A lone methionine, ringed by glutamates and aspartates, marks this site on a bacterial acyl carrier protein. The binder is a nanobody, numbered sequentially along its chain. All structures and binding effects here come from modelling, and none is an experimental observation.

Target: MDNQEIQNQVFAIISEKLDKKVSEISEKLNKNVSEISLMNDLGADSLDSVELVMGLEEKFDISIEDEKVEELKTIGDIVSYISANITTKG

Starting nanobody: QVQLVESGGGLVQAGGSLRLSCAASGFTSGIRAMRWYRQAPGKEREWVAAIYVGSGRTYYADSVKGRFTISRDNAKNTVYLQMNSLKPEDTAVYYCNVVVRDPDGKYDYYWGQGTQVTVSA

Modelled complex:
Amino acid sequence: MDNQEIQNQVFAIISEKLDKKVSEISEKLNKNVSEISLMNDLGADSLDSVELVMGLEEKFDISIEDEKVEELKTIGDIVSYISANITTKG
Amino acid sequence: QVQLVESGGGLVQAGGSLRLSCAASGFTSGIRAMRWYRQAPGKEREWVAAIYVGSGRTYYADSVKGRFTISRDNAKNTVYLQMNSLKPEDTAVYYCNVVVRDPDGKYDYYWGQGTQVTVSA
């Protein structure tokens, strides 16, 4: 699974879990999707972040350490983490 | 078989305290999180607090921050909700929720039957 496919799937999960159109927000903010902040741009609270992380863990069959969850602030952070962990968690 | 048993609800005056307990049994897969929800009459069920089993990290809804404390007894697989400075707005049925990751890597969710909390003015 390449990074673009990972990003597309992360994008879909975020859109579903936060009820947001991430691509539309990217255009309005004049930001690359990877720079979009979950809290500052999408308005995610701590519950939203936890629910999103569990959805990602399920989708990609990975485990995300609770300490690491707080470090994943942007969509780019999430994609990078998943890309680095998808092959080492099999 | 999986069972969740809530206890500790009751009637209390505003400003008072209650401690809810939820004992979890019958789980063969790893518990990922233990959570509390509540539902007031005529309202949608809302999340109150969560504790993550591995790290022990806790999360709270804004409406209860500073007043409620979630904690867990690992030896008993029991989660607690200490509710202080209770308000009439806290009146609701409180539900325990347990999140488990099954062997297939999917998340399963289990609910208790609820315990009534009534806060009088």

The start is the first working design, and each variant is built on and compared with the working design of the moment. Changes always refer to nanobody residues.

## Variant 1

What does Gly54Ser/Val99Gln/Tyr109Arg do?

Prediction: It ranks worse and yields no reliable pose. In CDR3, Val99 rests against target Met54 and Tyr109 grazes it, while Gly54 in CDR2 has no steady partner. Making both methionine neighbours more polar may leave it poorly covered.

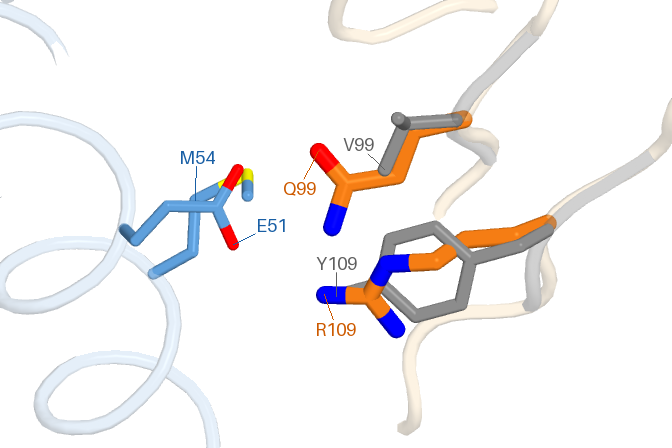
Tyr109Arg and Val99Gln, overlaid on the earlier pose near target Glu51 and Met54, with old side chains gray, new ones orange and target residues blue. These views use one predicted model apiece and draw its polar contacts as dashes; the text counts only contacts that most of the models share.

## Variant 2

How does Arg57Lys/Arg101Asn/Tyr107Val fare?

Prediction: The set is deleterious, and placement becomes uncertain. Arg57 in CDR2 pairs with target Glu70. In CDR3, Arg101 forms a salt bridge with target Asp61 and hydrogen bonds with Ser63 and the backbone of Glu57 and Ile62, while Tyr107 lies across target Met54, Glu57 and Glu58. Asparagine and valine probably lack the reach.

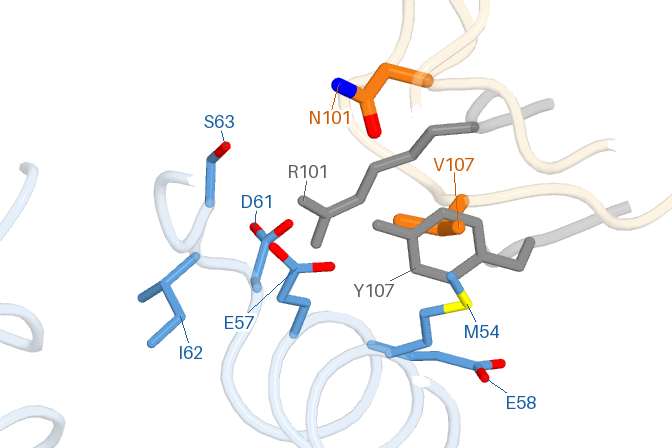
Tyr107Val and Arg101Asn near target Met54, Glu57, Glu58 and Asp61.

## Variant 3

What follows from Ser55Pro/Arg57Asn/Tyr109Phe?

Prediction: The ranking falls, with no dependable model of the complex. Ser55 in CDR2 hydrogen-bonds to target Asp66, and Arg57 leans on the same residue. Proline has no hydrogen to donate, which could loosen the loop's hold.

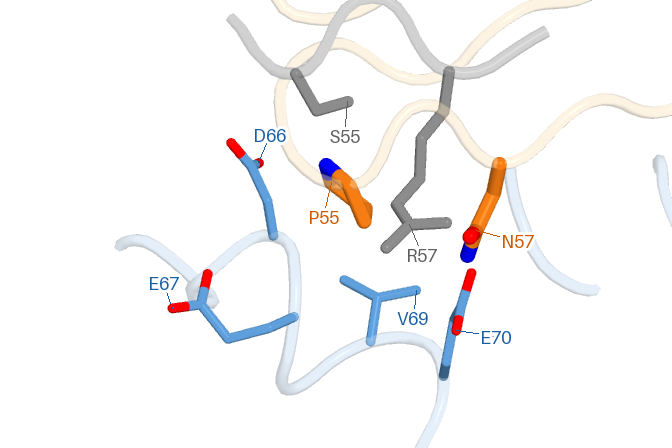
Arg57Asn and Ser55Pro near target Asp66, Glu67 and Glu70.

## Variant 4

Where does Tyr52Thr/Gly105Asn/Tyr107Glu stand?

Prediction: It ranks worse and finds no clear position. Tyr52 in CDR2 covers target Val50 and Asp66, whereas Gly105 in CDR3 only skims the surface. The set removes two rings and would put a negative charge beside target Glu57 and Glu58, inviting repulsion.

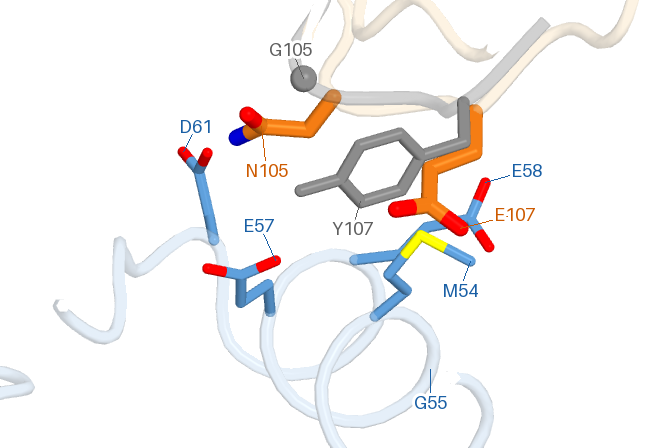
Tyr107Glu and Gly105Asn, overlaid on the earlier pose near target Glu57, Glu58 and Asp61.

## Variant 5

What is the effect of Tyr52Gln/Arg101Lys/Tyr109Phe?

Prediction: These changes are deleterious and leave the pose unresolved. Lysine keeps the charge of Arg101 but lacks the branched tip that can hydrogen-bond to several groups at once. Glutamine also gives up the flat face that Tyr52 offers target Val50.

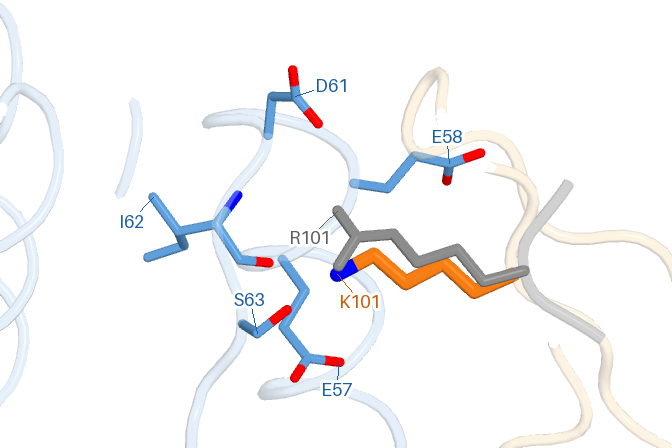
Arg101Lys, overlaid on the earlier pose near target Glu57, Asp61, Ile62 and Ser63.

## Variant 6

How does Ser55His/Arg57Val/Lys106Asn/Tyr109Val compare?

Prediction: It ranks worse, without a trustworthy pose. Lys106 and Tyr109 in CDR3 are marginal contacts, so suspicion falls on CDR2, where histidine may be too bulky for the serine's place against target Asp66.

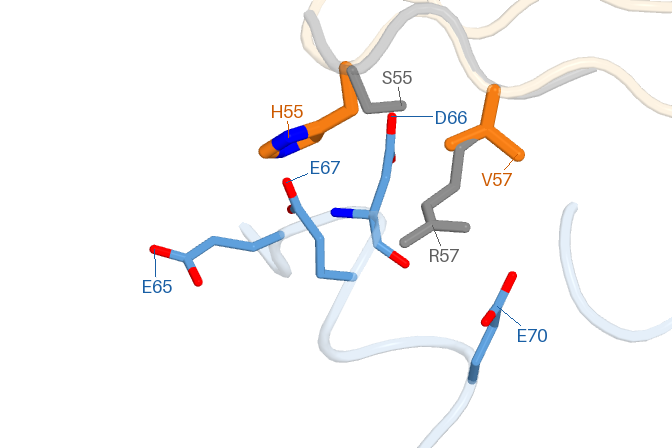
Ser55His and Arg57Val, overlaid on the earlier pose near target Asp66, Glu67 and Glu70.

## Variant 7

What happens with Arg35Lys/Ser55Arg/Tyr107Leu?

Prediction: The combination is deleterious, and no firm placement emerges. Arg35 in CDR1 forms a salt bridge with target Glu51, which lysine could in principle keep. Leucine cannot reproduce the side-chain hydrogen bond from Tyr107 to target Glu57, and the added positive charge at 55 does not rescue the set.

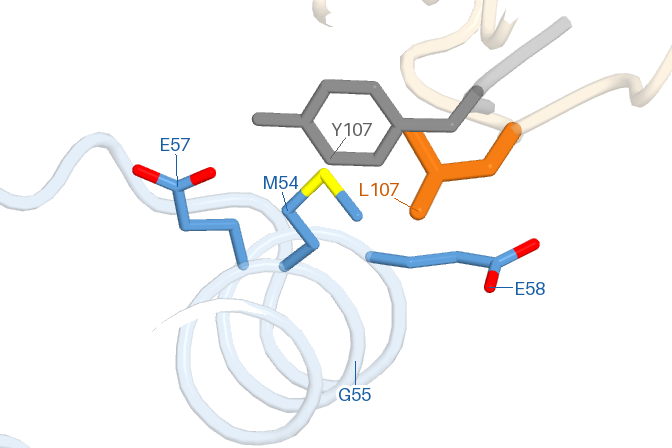
Tyr107Leu near target Met54, Glu57 and Glu58.

## Variant 8

What comes of Ser55Lys/Val99Ile/Arg101Lys/Tyr107Asn?

Prediction: It ranks worse and docks unreliably. Isoleucine is a modest step from valine beside target Met54, but Arg101 and Tyr107 both hold target Glu57. Replacing them together plausibly dismantles that network.

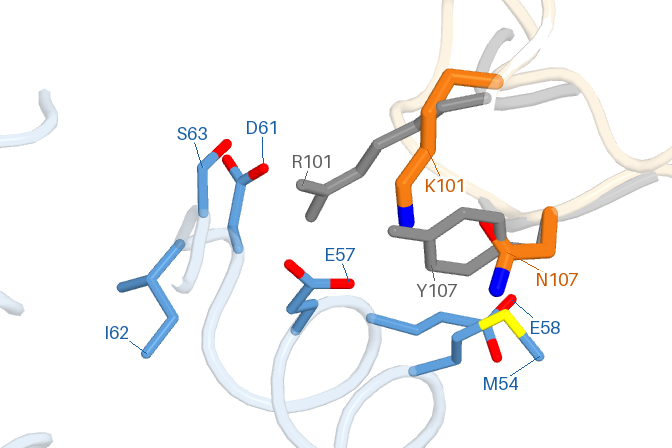
Arg101Lys and Tyr107Asn, overlaid on the earlier pose near target Met54, Glu57 and Asp61.

## Variant 9

How does Tyr59Gly/Gly105Val/Lys106Ser perform?

Prediction: The result is deleterious, with the pose in doubt. Tyr59 in CDR2 sits against target Ser46 and Val50, and glycine has no side chain to fill that space. The other two positions only brush the target, though valine could restrict the shape of CDR3.

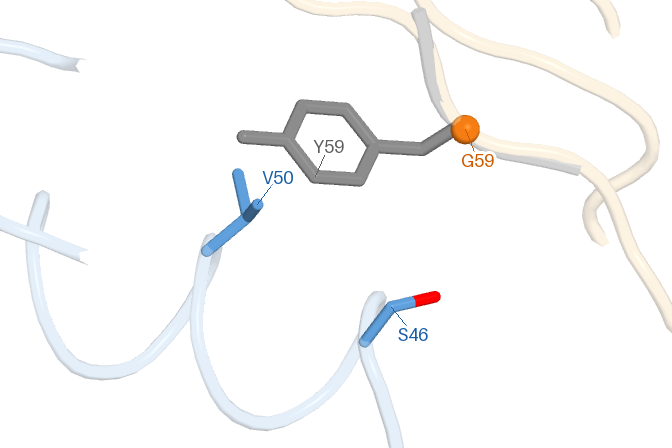
Tyr59Gly, overlaid on the earlier pose near target Ser46 and Val50.

## Variant 10

What does Ala33Leu/Asp108Tyr/Tyr109Arg bring?

Prediction: It ranks far better and becomes the working design. Ala33 in CDR1 has no steady contact, but leucine reaches target Val50 and Met54, apparently filling a hydrophobic gap. Arg109 trades a glancing touch on Met54 for a salt bridge with target Glu51, although it also nears the like-charged target Lys17. Position 108 makes no lasting contact either way.

Elsewhere, Tyr59 gains a hydrogen bond to target Glu70, and Arg101 loses its salt bridge with target Asp61. Tyr109Arg also appears in variant 1, so its company evidently matters.

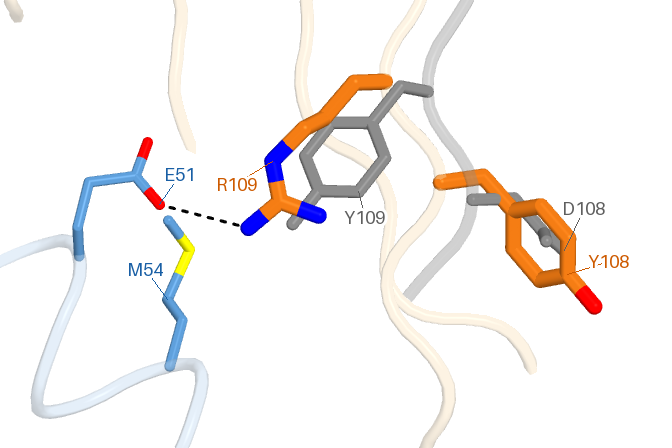
Tyr109Arg and Asp108Tyr near target Glu51 and Met54.

## Variant 11

How does Arg32Phe/Tyr52Arg/Asp104Phe/Tyr107Phe turn out?

Prediction: It is strongly deleterious and gives no credible pose. Arg32 in CDR1 bridges target Glu57 and Asp66 and hydrogen-bonds to the Ile64 backbone. Phenylalanine can do none of this, and at 107 it lacks tyrosine's hydroxyl. The Tyr52 ring also goes, while Asp104 in CDR3 is peripheral.

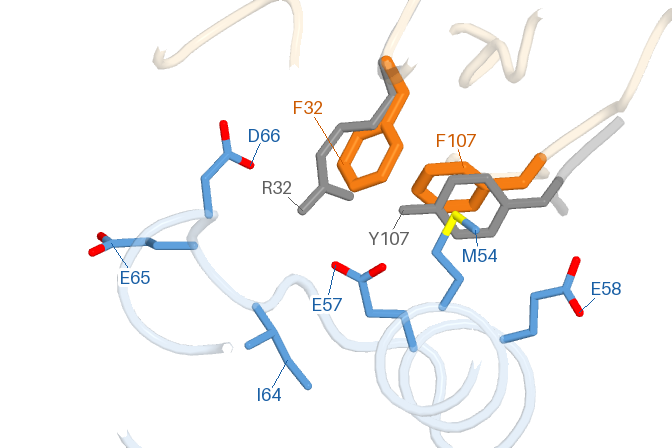
Tyr107Phe and Arg32Phe, overlaid on the earlier pose near target Met54, Glu57, Ile64 and Asp66.

## Variant 12

What results from Gly54Ser/Asp104Tyr/Arg109Tyr?

Prediction: It ranks worse. Tyr109 settles against target Met54, but the salt bridge with target Glu51 is gone. Ser54 adds a hydrogen bond to target Asp66, and position 104 still only grazes target Asp61.

Framework Trp47 and Tyr59 gain packing, while Ser55, Tyr59 and Arg101 each lose a hydrogen bond. The extra packing seems not to repay the polar losses.

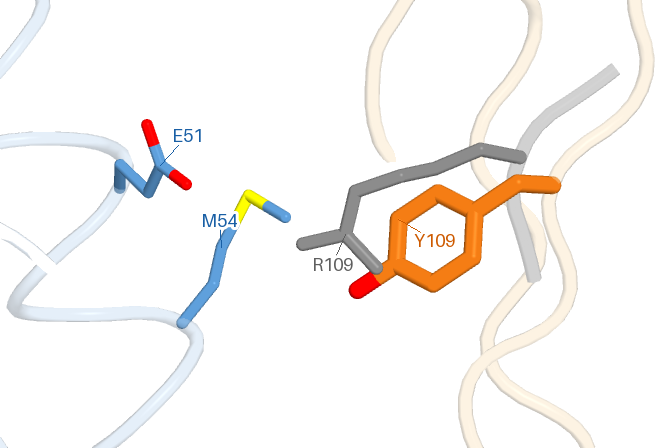
Arg109Tyr near target Glu51 and Met54.

## Variant 13

Where does Ser55Thr/Arg101Tyr/Gly105Ser/Lys106Ile land?

Prediction: It ranks far worse, and its placement is unclear. Ser55 now makes both backbone and side-chain hydrogen bonds to target Asp66, which threonine's methyl might disturb. Tyrosine is unlikely to match the multiple hydrogen bonds of Arg101. Positions 105 and 106 merely skim target Glu58.

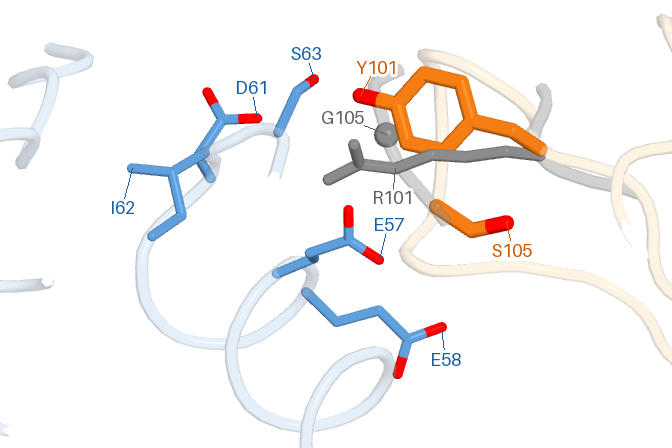
Arg101Tyr and Gly105Ser, overlaid on the earlier pose near target Glu57, Glu58, Ile62 and Ser63.

## Variant 14

What about Ser55Ala/Tyr59Trp/Val99Ile/Tyr107Trp?

Prediction: The effect is markedly deleterious, with no secure pose. Three hydroxyls disappear, those with which Ser55, Tyr59 and Tyr107 can bond to target Asp66, Glu70 and Glu57. The larger side chains at 99 and 107 may also crowd target Met54.

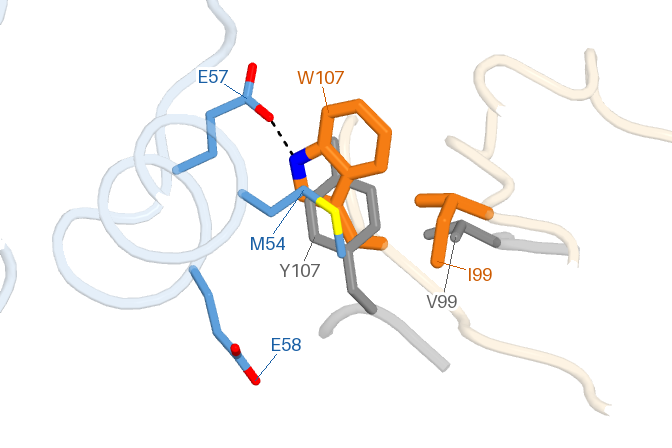
Tyr107Trp and Val99Ile near target Met54, Glu57 and Glu58.

## Variant 15

How does Tyr52His/Arg101Asn/Asp104Ala rank?

Prediction: Far worse, with no convincing arrangement. Histidine offers target Val50 a smaller, more polar ring, and asparagine probably falls short of the target backbone that Arg101 reaches. Asp104 has little contact to lose.

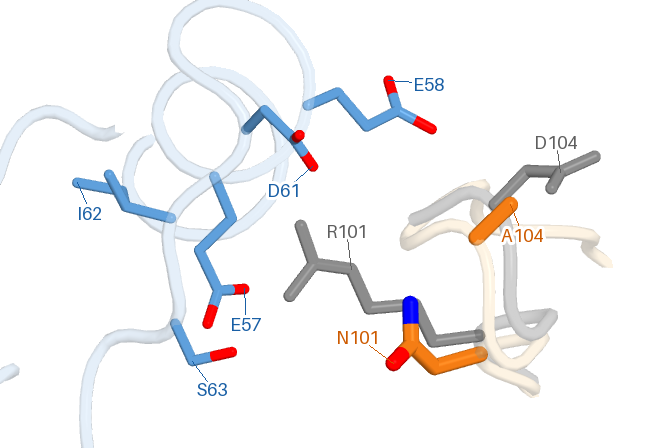
Arg101Asn and Asp104Ala, overlaid on the earlier pose near target Glu57, Asp61, Ile62 and Ser63.

## Variant 16

What is the outcome of Arg35Lys/Tyr59Arg/Tyr107Leu?

Prediction: It is strongly deleterious, and the pose cannot be trusted. Arginine at 59 might suit target Glu70, but it replaces a ring that covers target Val50. As in variant 7, the side chains contacting target Glu51 and Glu57 change too.

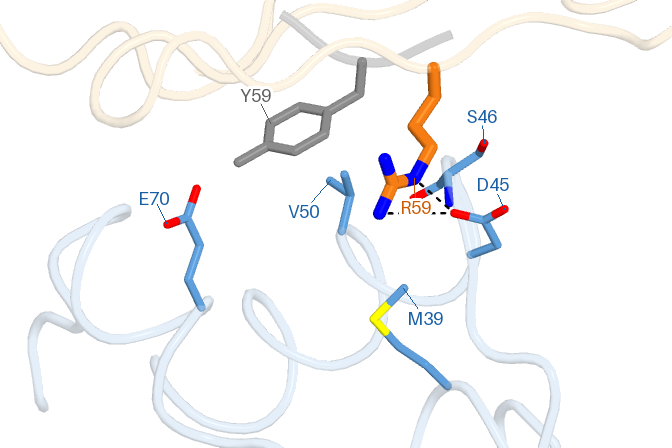
Tyr59Arg near target Ser46, Val50 and Glu70.

## Variant 17

What does Arg35Asn/Gly54Ser/Arg57Leu/Val99Gln do?

Prediction: It is beneficial and becomes the working design. Asn35 gives up the salt bridge with target Glu51 and just brushes target Leu47, while Gln99 exchanges packing on target Met54 for a hydrogen bond to Glu51. Leu57 keeps the packing on target Asp66 and Glu67 without the Glu70 salt bridge, and Ser54 only grazes Asp66. Arg109 is no longer close to target Lys17.

All three changes from variant 1 are now present. Perhaps Leu33 covers the methionine and frees position 99 for a polar role, though no change is tested alone.

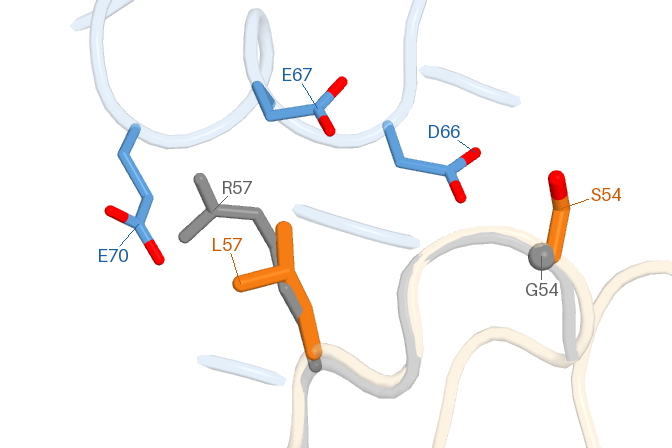
Arg57Leu and Gly54Ser near target Asp66, Glu67 and Glu70.

## Variant 18

How does Arg32His/Tyr52Asn/Leu57Phe/Tyr59Thr fare?

Prediction: It ranks far worse and has no reliable pose. Histidine is shorter than Arg32 and mostly uncharged, so it is unlikely to bridge target Glu57 and Asp66. Both tyrosines over target Val50 shrink, a loss that a ring at 57 apparently cannot offset.

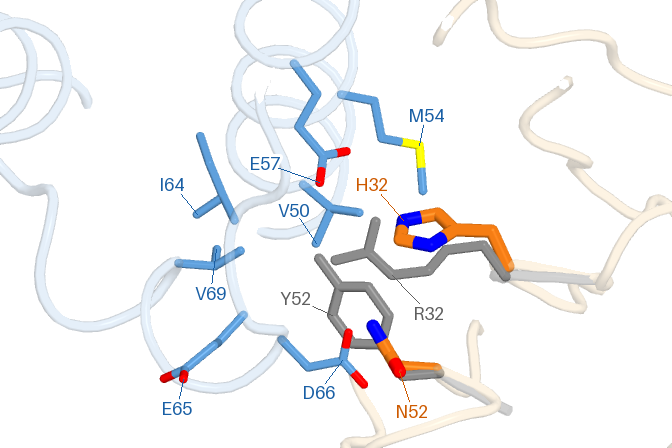
Arg32His and Tyr52Asn, overlaid on the earlier pose near target Val50, Glu57, Asp66 and Val69.

## What the target wants

The best design is variant 17, which also carries the changes of variant 10. It ranks far better than the start, and its predicted interface is moderately confident.

Final nanobody: QVQLVESGGGLVQAGGSLRLSCAASGFTSGIRLMNWYRQAPGKEREWVAAIYVSSGLTYYADSVKGRFTISRDNAKNTVYLQMNSLKPEDTAVYYCNVQVRDPDGKYYRYWGQGTQVTVSA

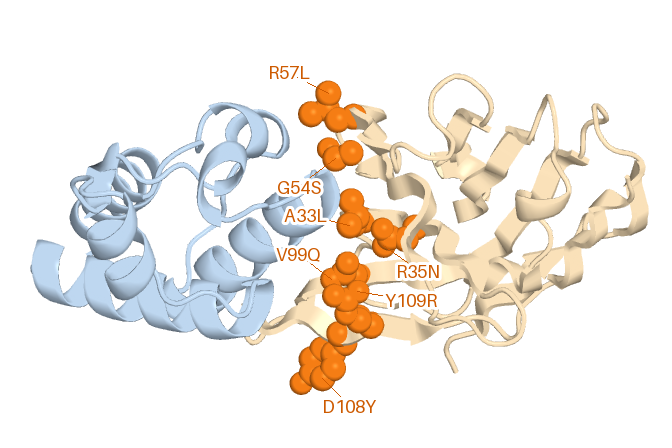
The final complex, with the target pale blue, the nanobody pale orange and the side chains that differ from the start as orange spheres.

The predictions favor hydrophobic cover at the centre, with Leu33 on target Val50 and Met54, framework Trp47 on target Leu47, and tyrosines at 52, 59 and 107. Around it they favor well-placed hydrogen-bond donors and positive charges: Arg32 between target Glu57 and Asp66, Arg101 along the target's Glu57 to Ser63 stretch, Ser55 on target Asp66, and Gln99 with Arg109 on target Glu51.

Not every salt bridge appears necessary, since the best design has asparagine at 35 and leucine at 57. The predictions argue against adding positive charge indiscriminately, and against replacing Arg32, Tyr52, Ser55, Tyr59, Arg101 or Tyr107, even with close relatives. Every variant that alters one of these ranks worse, although the changes always come in groups and the share of each remains an inference.